Biochemist: How does a binder cover a helical surface where greasy side chains lie among hydroxyls, amides and charges? That is the problem posed by this bacterial DUF3791 domain-containing protein.

The target sequence: MDEKSQIIYMQTRLTRLAAERWKMSLPQVATLFEEKGVYHYIAKMWDLFHVEGDLAVLDDVKQYLDAKGATCG

The starting 80-residue minibinder: SFKSKFYAKFIVLLAKYEESGKEELALQFAELLAMVIKGLEEGELSKEQAEEIFAEYKEDFLKAGGDEEDFDNFKSFMLQ

Backbone model:
């Protein structure tokens, strides 16, 4: 599976995990992630994120969102 | 942008399949999305060629238990 497919699948897994952990619906998380540039951020940080565990990546995404003034969960 | 509007909708579809335990479908859709986005952005893929790619993936998607309407809606969003 190529890198672009791997990034898309991580974006997918993080959307599901965020919805579960932050008690949001999938559409709510996906809208938030698109509007705040989280999907781009995951792609930009791929060299780091692909060697982390998904929950560690989600923590990094939460910190990114906090820096953007978003409040989740 | 066109890509932003569909990205969230596509990710929700993939996440629903991944959440329901249909991980193979989610992976297949991720590969399809990556192939089509790259091809269309780089000008290496015509709409006709994209249709052929969707047709190839559709059979596998349905065999794995995917919903035909979900697939057709996804294709329409990608090719509009």
């Amino acid at each position: 599976m190529d890198e672009k497919s791997q990034i898309i699948y991580m974006q997918t897994r993080l959307t599901r995990l965020a919805a579960e952990r932050w008690k949001m619906s999938l559409p709510q998380v996906a809208t938030l992630f698109e509007e705040k540039g989280v999907y781009h951020y995951i792609a930009k940080m791929w060299d780091l994120f692909h060697v982390e565990g998904d929950l560690a990546v989600l923590d990094d995404v939460k910190q990114y969102l906090d820096a953007k003034g978003a409040t989740c969960g | 942008s066109f890509k932003s509007k569909f990205y969230a909708k596509f990710i929700v579809l993939l996440a629903k399949y991944e959440e329901s335990g249909k991980e193979e479908l989610a992976l297949q859709f991720a590969e399809l999305l990556a192939m089509v986005i790259k091809g269309l952005e780089e000008g290496e893929l015509s709409k006709e060629q994209a249709e052929e790619i969707f047709a190839e993936y559709k059979e596998d998607f349905l065999k794995a238990g995917g919903d035909e309407e979900d697939f057709d809606n996804f294709k329409s969003f990608m090719l509009q």

Structural biologist: Its first two helices lie against that surface. Every structure and outcome here is computed, not measured.

Biochemist: Binder I11 packs against target Q11, T15 and Y39, while E19 meets target R16 and E23 grazes target Y9. I11V+E19D+E23D would impair recognition. True?

Structural biologist: True, predicted recognition is severely impaired, and no reliable pose emerges. All three side chains shorten, so lost reach may matter, but none can be blamed alone.

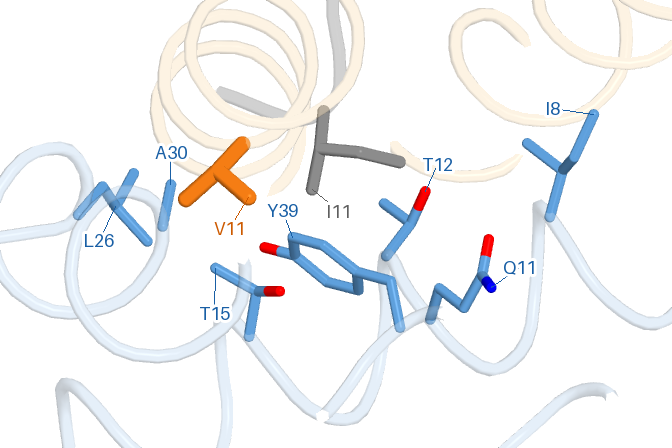
I11V on the starting pose, near target Q11, T15 and Y39, with the old side chain gray, the new one orange and target residues blue. Throughout, dashed lines are the polar contacts of just the one model drawn; the text counts only contacts that most of the models share.

Biochemist: Binder Y7 hydrogen-bonds to target Q11 and, like I11, rests against target Y39. Would Y7F+I11H outcompete the starting design?

Structural biologist: No, it is predicted to lose badly, and its placement is uncertain. Phenylalanine lacks the hydroxyl, and histidine puts a polar ring where hydrocarbon sat; either could be responsible.

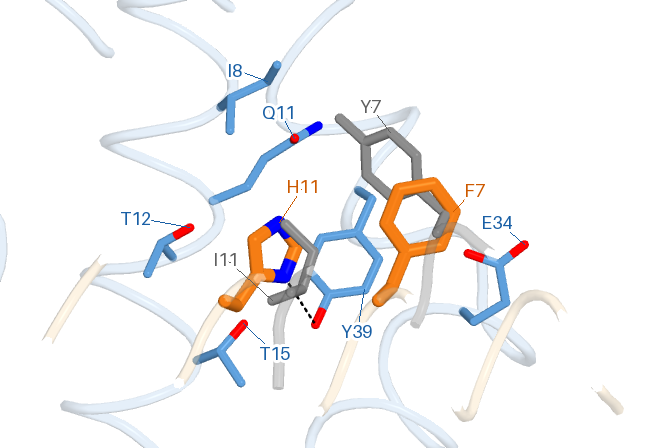
Y7F+I11H near target Q11, T15 and Y39.

Biochemist: Binder E31 touches target M1, and A34 sits against target K4 and S5. Does E31S+A34G retain less affinity?

Structural biologist: No, predicted affinity is about the same, so the start stays. G34 only brushes the target, but backbone hydrogen bonds link binder S31 and A30 to target S5, and binder E41 pairs with target K4, perhaps compensating.

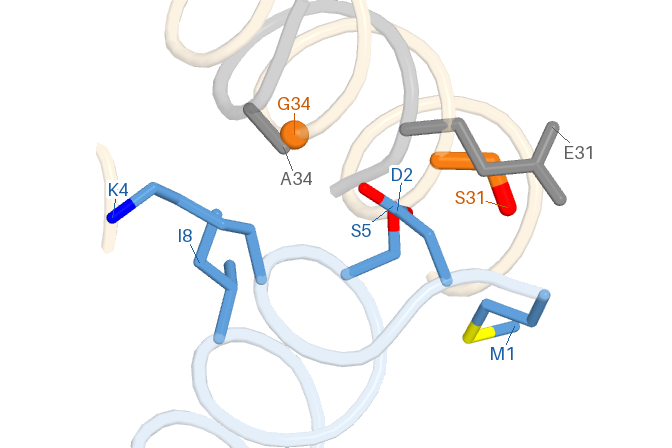
E31S+A34G near target M1, K4 and S5.

Biochemist: Binder K9, in helix 1, has no lasting target contact, whereas Y7 engages target Q11 and Y39. Does Y7L+K9P give better affinity?

Structural biologist: No, far poorer predicted affinity, with no dependable pose. Leucine cannot supply tyrosine's side-chain hydrogen bond, and proline may disrupt the helix.

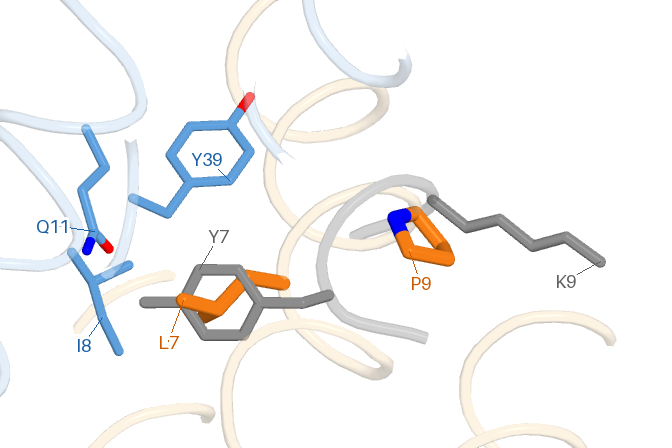
Y7L+K9P near target I8, Q11 and Y39.

Biochemist: Binder E18 lies against target Y9 and forms a salt bridge with target R16; I37 contacts target K4. E18Q+I37A would impair recognition. True?

Structural biologist: True, modelled recognition suffers. Q18 hydrogen-bonds to target R16 but leaves Y9, and A37 loses contact. Helix 1 gains packing on target I8, while binder V12, E19 and L27 lose contacts. That rearrangement may be a poor trade.

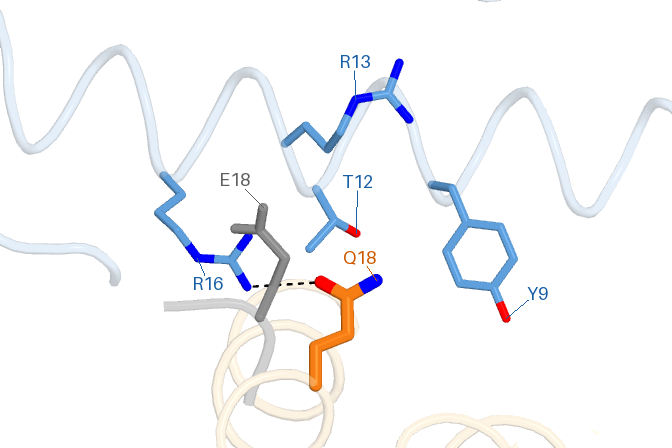
E18Q near target Y9 and R16.

Biochemist: Binder A30, in helix 2, touches target I8. Would E18L+A30I, which also replaces that salt-bridging glutamate, outcompete the start?

Structural biologist: Yes, the prediction is that it would, and it becomes the best design so far. L18 packs against target Y9, T12 and R13, and I30 against target S5, I8 and Y9. Binder E23 gains a hydrogen bond to target Y9. Hydrocarbon around that ring plausibly outweighs the lost salt bridge, though the replacements cannot be credited separately.

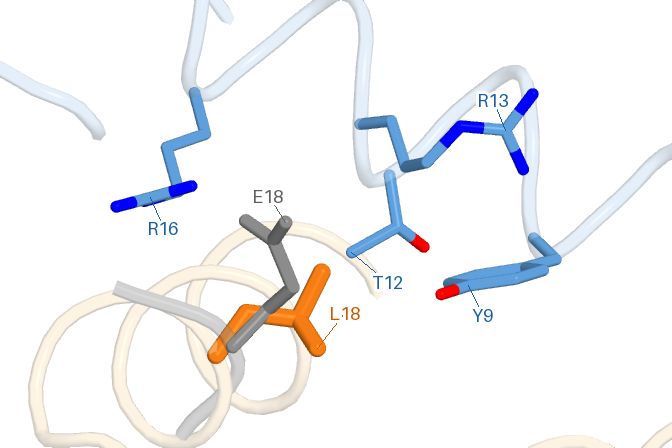
E18L near target Y9, T12, R13 and R16.

Biochemist: Binder L40 in helix 2 and S46 in a loop make no sustained target contact. Does L40Q+S46T retain less affinity than that new design?

Structural biologist: No, it is expected to retain about the same, and is not kept. Neither new residue engages the target, which probably explains the indifference.

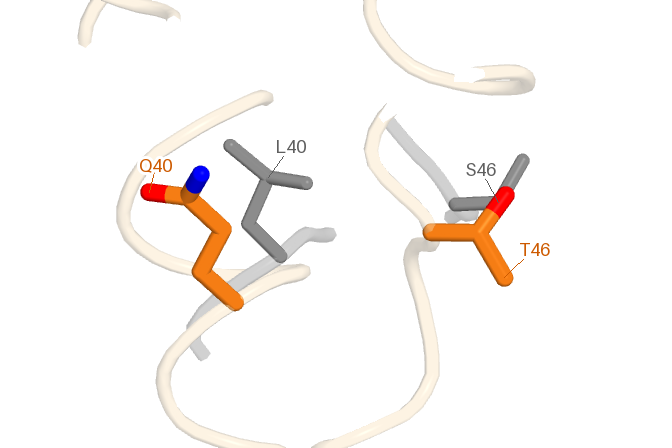
L40Q+S46T, with no target residue close enough to draw.

Biochemist: In helix 2, binder F29 is off the interface and I37 leans on target K4. Does F29L+I37T give better affinity?

Structural biologist: Yes, better computed affinity, and both carry forward. L29 stays off the interface, T37 only grazes target K4, and binder L27 loses target M1. These contacts don't explain the gain.

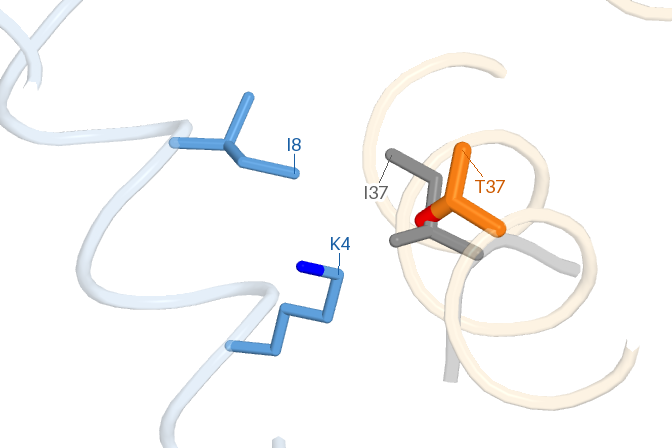
I37T near target K4 and I8.

Biochemist: Binder E19 now just skims target R16 and L26; L13 in helix 1 and K58 in helix 3 have no regular target partner. L13I+E19Q+K58R would impair recognition. True?

Structural biologist: Not true; predicted recognition improves, making this the best design so far. Q19 settles against target R16, while I13 and R58 remain outside the interface. The amide's packing might help, but its effect isn't isolated.

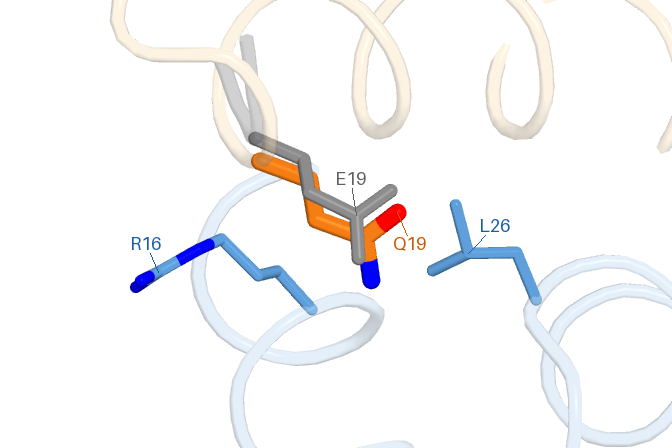
E19Q near target R16 and L26.

Biochemist: Neither binder L32 in helix 2 nor D72 in helix 4 holds the target. Would L32D+D72E outcompete the best design so far?

Structural biologist: No, it is predicted to lose heavily. Neither new residue engages the target, and binder L27 even regains target M1. I suspect that exchanging leucine for a charged, poor helix former destabilizes the binder itself.

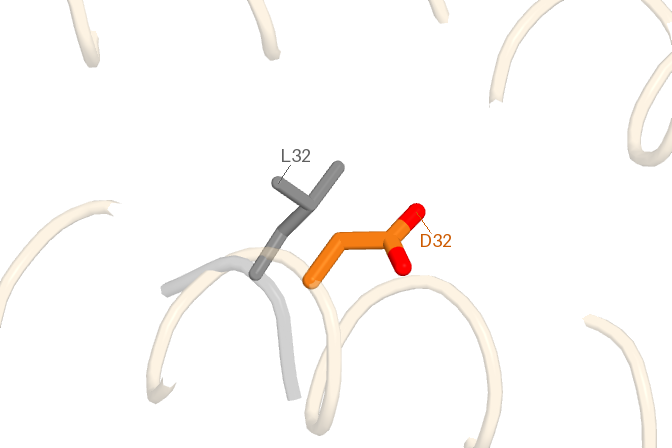
L32D, with no target residue within drawing range.

Biochemist: Binder K3 in helix 1 and Q49 in helix 3 also lack stable target contacts. Does K3S+Q49K retain less affinity?

Structural biologist: No, modelled affinity holds level, and the pair is set aside. Both remain uninvolved, so moving the positive charge apparently matters little.

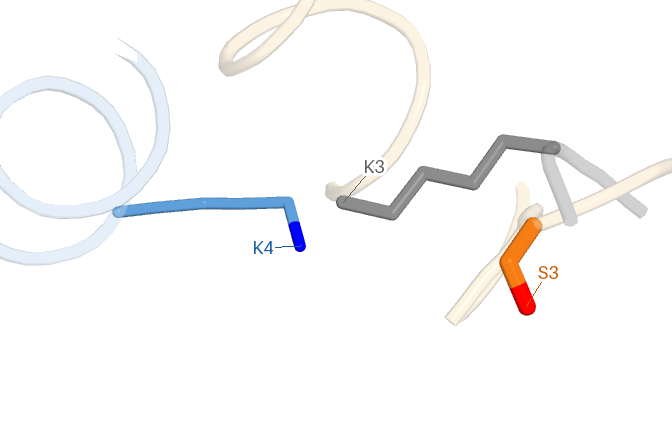
K3S near target K4.

Biochemist: Binder Y7 contacts target Q11 and Y39, with a backbone hydrogen bond to target E34. I30 covers target S5, I8 and Y9, and A34 meets target K4 and S5. Does Y7E+I30M+A34G give better affinity?

Structural biologist: No, poorer predicted affinity. E7 disengages, and binder A8 loses its packing on target A30 and its bond to target E34. M30 keeps isoleucine's partners and adds target M1, while G34 grazes target S5. Since A34G is tolerated alongside E31S, losing the aromatic ring is my main suspect, though unproven.

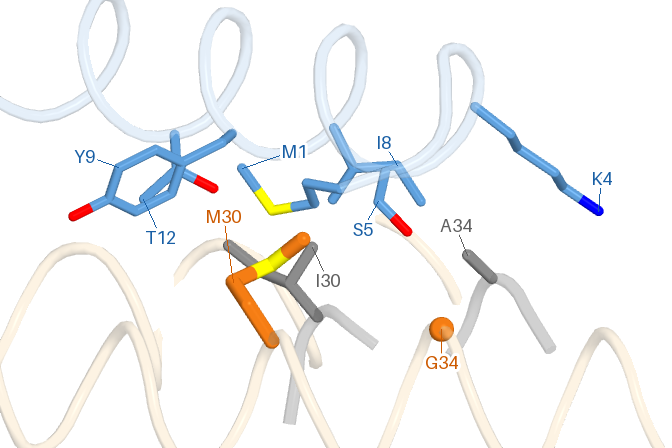
I30M+A34G near target M1, S5, I8 and Y9.

Biochemist: Binder K5 brushes target E34, and Q19 rests on target R16. K5Q+Q19E would impair recognition. True?

Structural biologist: Not true; computed recognition stays steady, and neither is adopted. Q5 still brushes target E34, and E19 returns to skimming target R16 and L26. That cautions against crediting Q19 alone for the earlier gain.

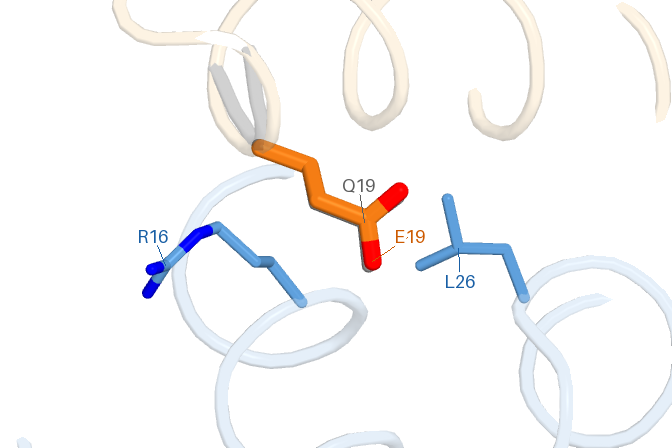
Q19E near target R16 and L26.

Biochemist: Binder Q28 and M35 in helix 2, and D60 in helix 3, lie outside the interface. Would Q28I+M35K+D60K outcompete the best design so far?

Structural biologist: Plausibly not; they look evenly matched in the predictions, so nothing carries forward. The new residues stay uninvolved. Binder L27 reaches target M1 and E41 pairs with target K4, while A8 loses packing on target E34, perhaps balancing out.

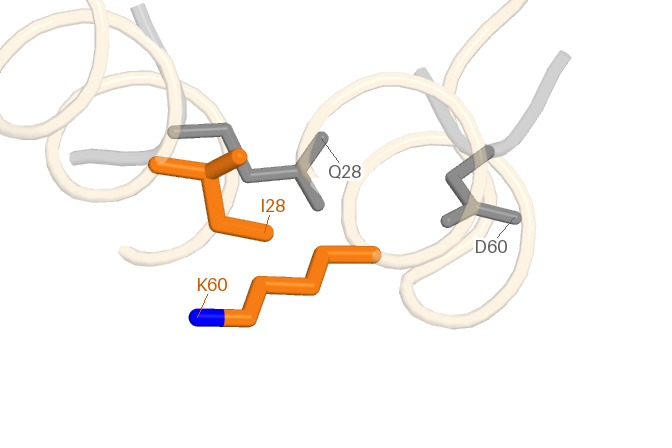
Q28I+D60K, with no target residue near enough to show.

Biochemist: Binder K5 and K38 lightly touch target E34 and K4, respectively. Does K5Y+K38Q retain less affinity?

Structural biologist: No, expected affinity is about the same, and the pair is not kept. Y5 makes no lasting contact, while Q38 packs against target K4. Target E34 gains a hydrogen bond with binder S4 but loses one with A8, possibly an even exchange.

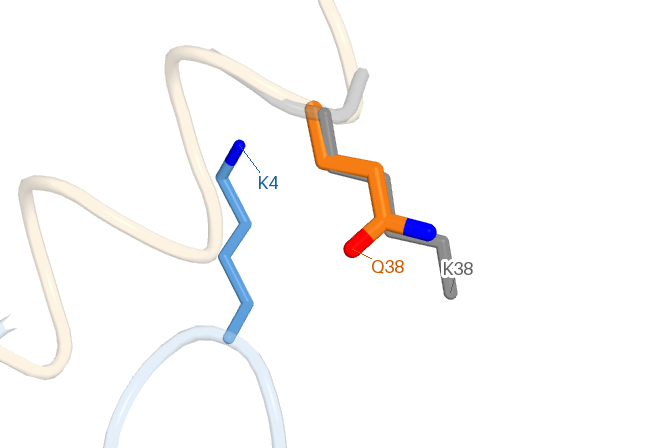
K38Q near target K4.

Biochemist: Binder E31 now grazes target S5, as K38 does target K4. Does E31D+K38A give better affinity?

Structural biologist: No, about equal predicted affinity, so the design stands. D31 skims target M1 and S5, and A38 rests against target K4. These seem to be permissive edge positions.

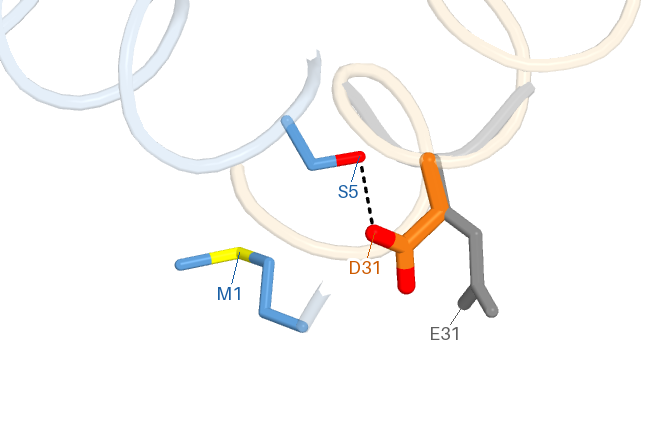
E31D near target M1 and S5.

Biochemist: Binder L14 packs against target T12; E42 in helix 2 and A50 in helix 3 are off the interface. L14A+E42S+A50L would impair recognition. True?

Structural biologist: Not true; modelled recognition holds steady, and none is retained. A14 scarcely reaches target T12, and S42 and L50 stay uninvolved. Other contacts may compensate: binder I30 meets target T12, T37 meets target K4, and K38 forms a salt bridge with target D2.

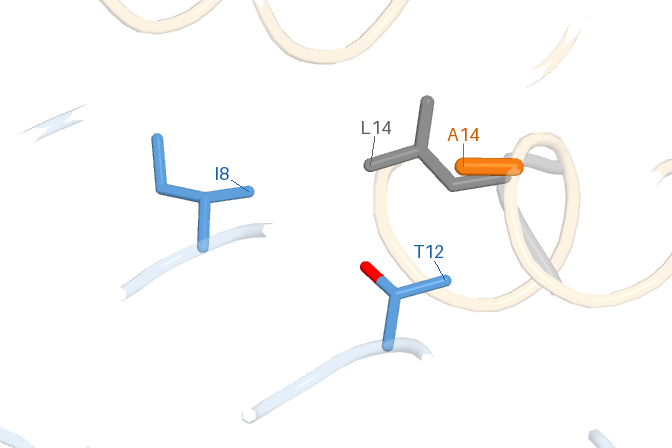
L14A near target I8 and T12.

Biochemist: Binder A8 sits against target A30 and E34, with a backbone hydrogen bond to the latter, and E23 hydrogen-bonds to target Y9. Would A8Q+E23K outcompete the best design so far?

Structural biologist: No, it is predicted to lose. Q8 keeps alanine's contacts and adds target T31, but K23 only brushes target Y9. Lysine cannot accept the tyrosine's hydrogen bond, a plausible cause, although added bulk at position 8 could contribute.

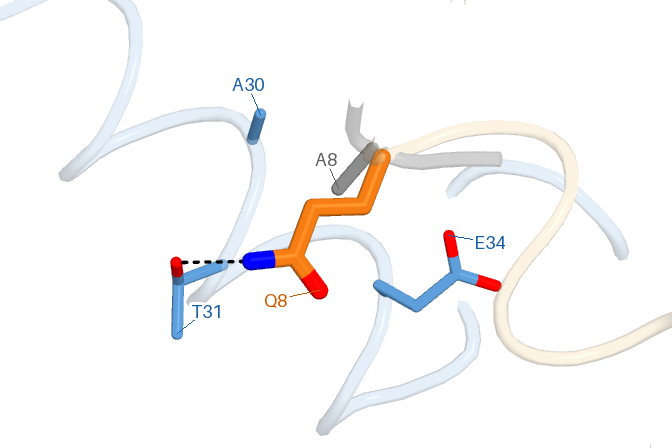
A8Q near target A30, T31 and E34.

Biochemist: Which design is best overall?

Structural biologist: The one carrying L13I+E18L+E19Q+F29L+A30I+I37T+K58R. It is predicted to bind far better than the start, with a confidently modelled interface.

Its sequence: SFKSKFYAKFIVILAKYLQSGKEELALQLIELLAMVTKGLEEGELSKEQAEEIFAEYREDFLKAGGDEEDFDNFKSFMLQ

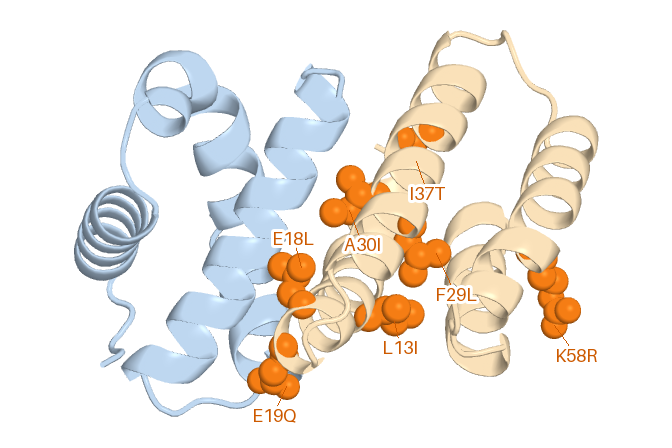
The final complex, with the target pale blue, the binder pale orange and side chains that differ from the start as orange spheres.

Biochemist: So what does this target want from a binder?

Structural biologist: The predictions favor hydrophobic packing bordered by hydrogen bonds. Around target Y9, they favor aliphatic side chains at binder 18 and 30, supported by L27, with an acceptor such as E23 nearby. In helix 1, they favor tyrosine at 7 for target Q11 and Y39, and isoleucine at 11 for target T15 and Y39. Binder V12 and A15 cover target L26, L33 covers target I8, and small A8 and A34 fit close to the target's helices. Positions 5, 14, 31 and 38 look more forgiving, and 19 accepts glutamine or glutamate.

Because the replacements come in groups, these individual preferences are inferences. With that caution, the predictions argue against replacing Y7 or I11, reversing the charge at 23, putting proline in helix 1, or exchanging L32 for aspartate, even though it lies outside the interface.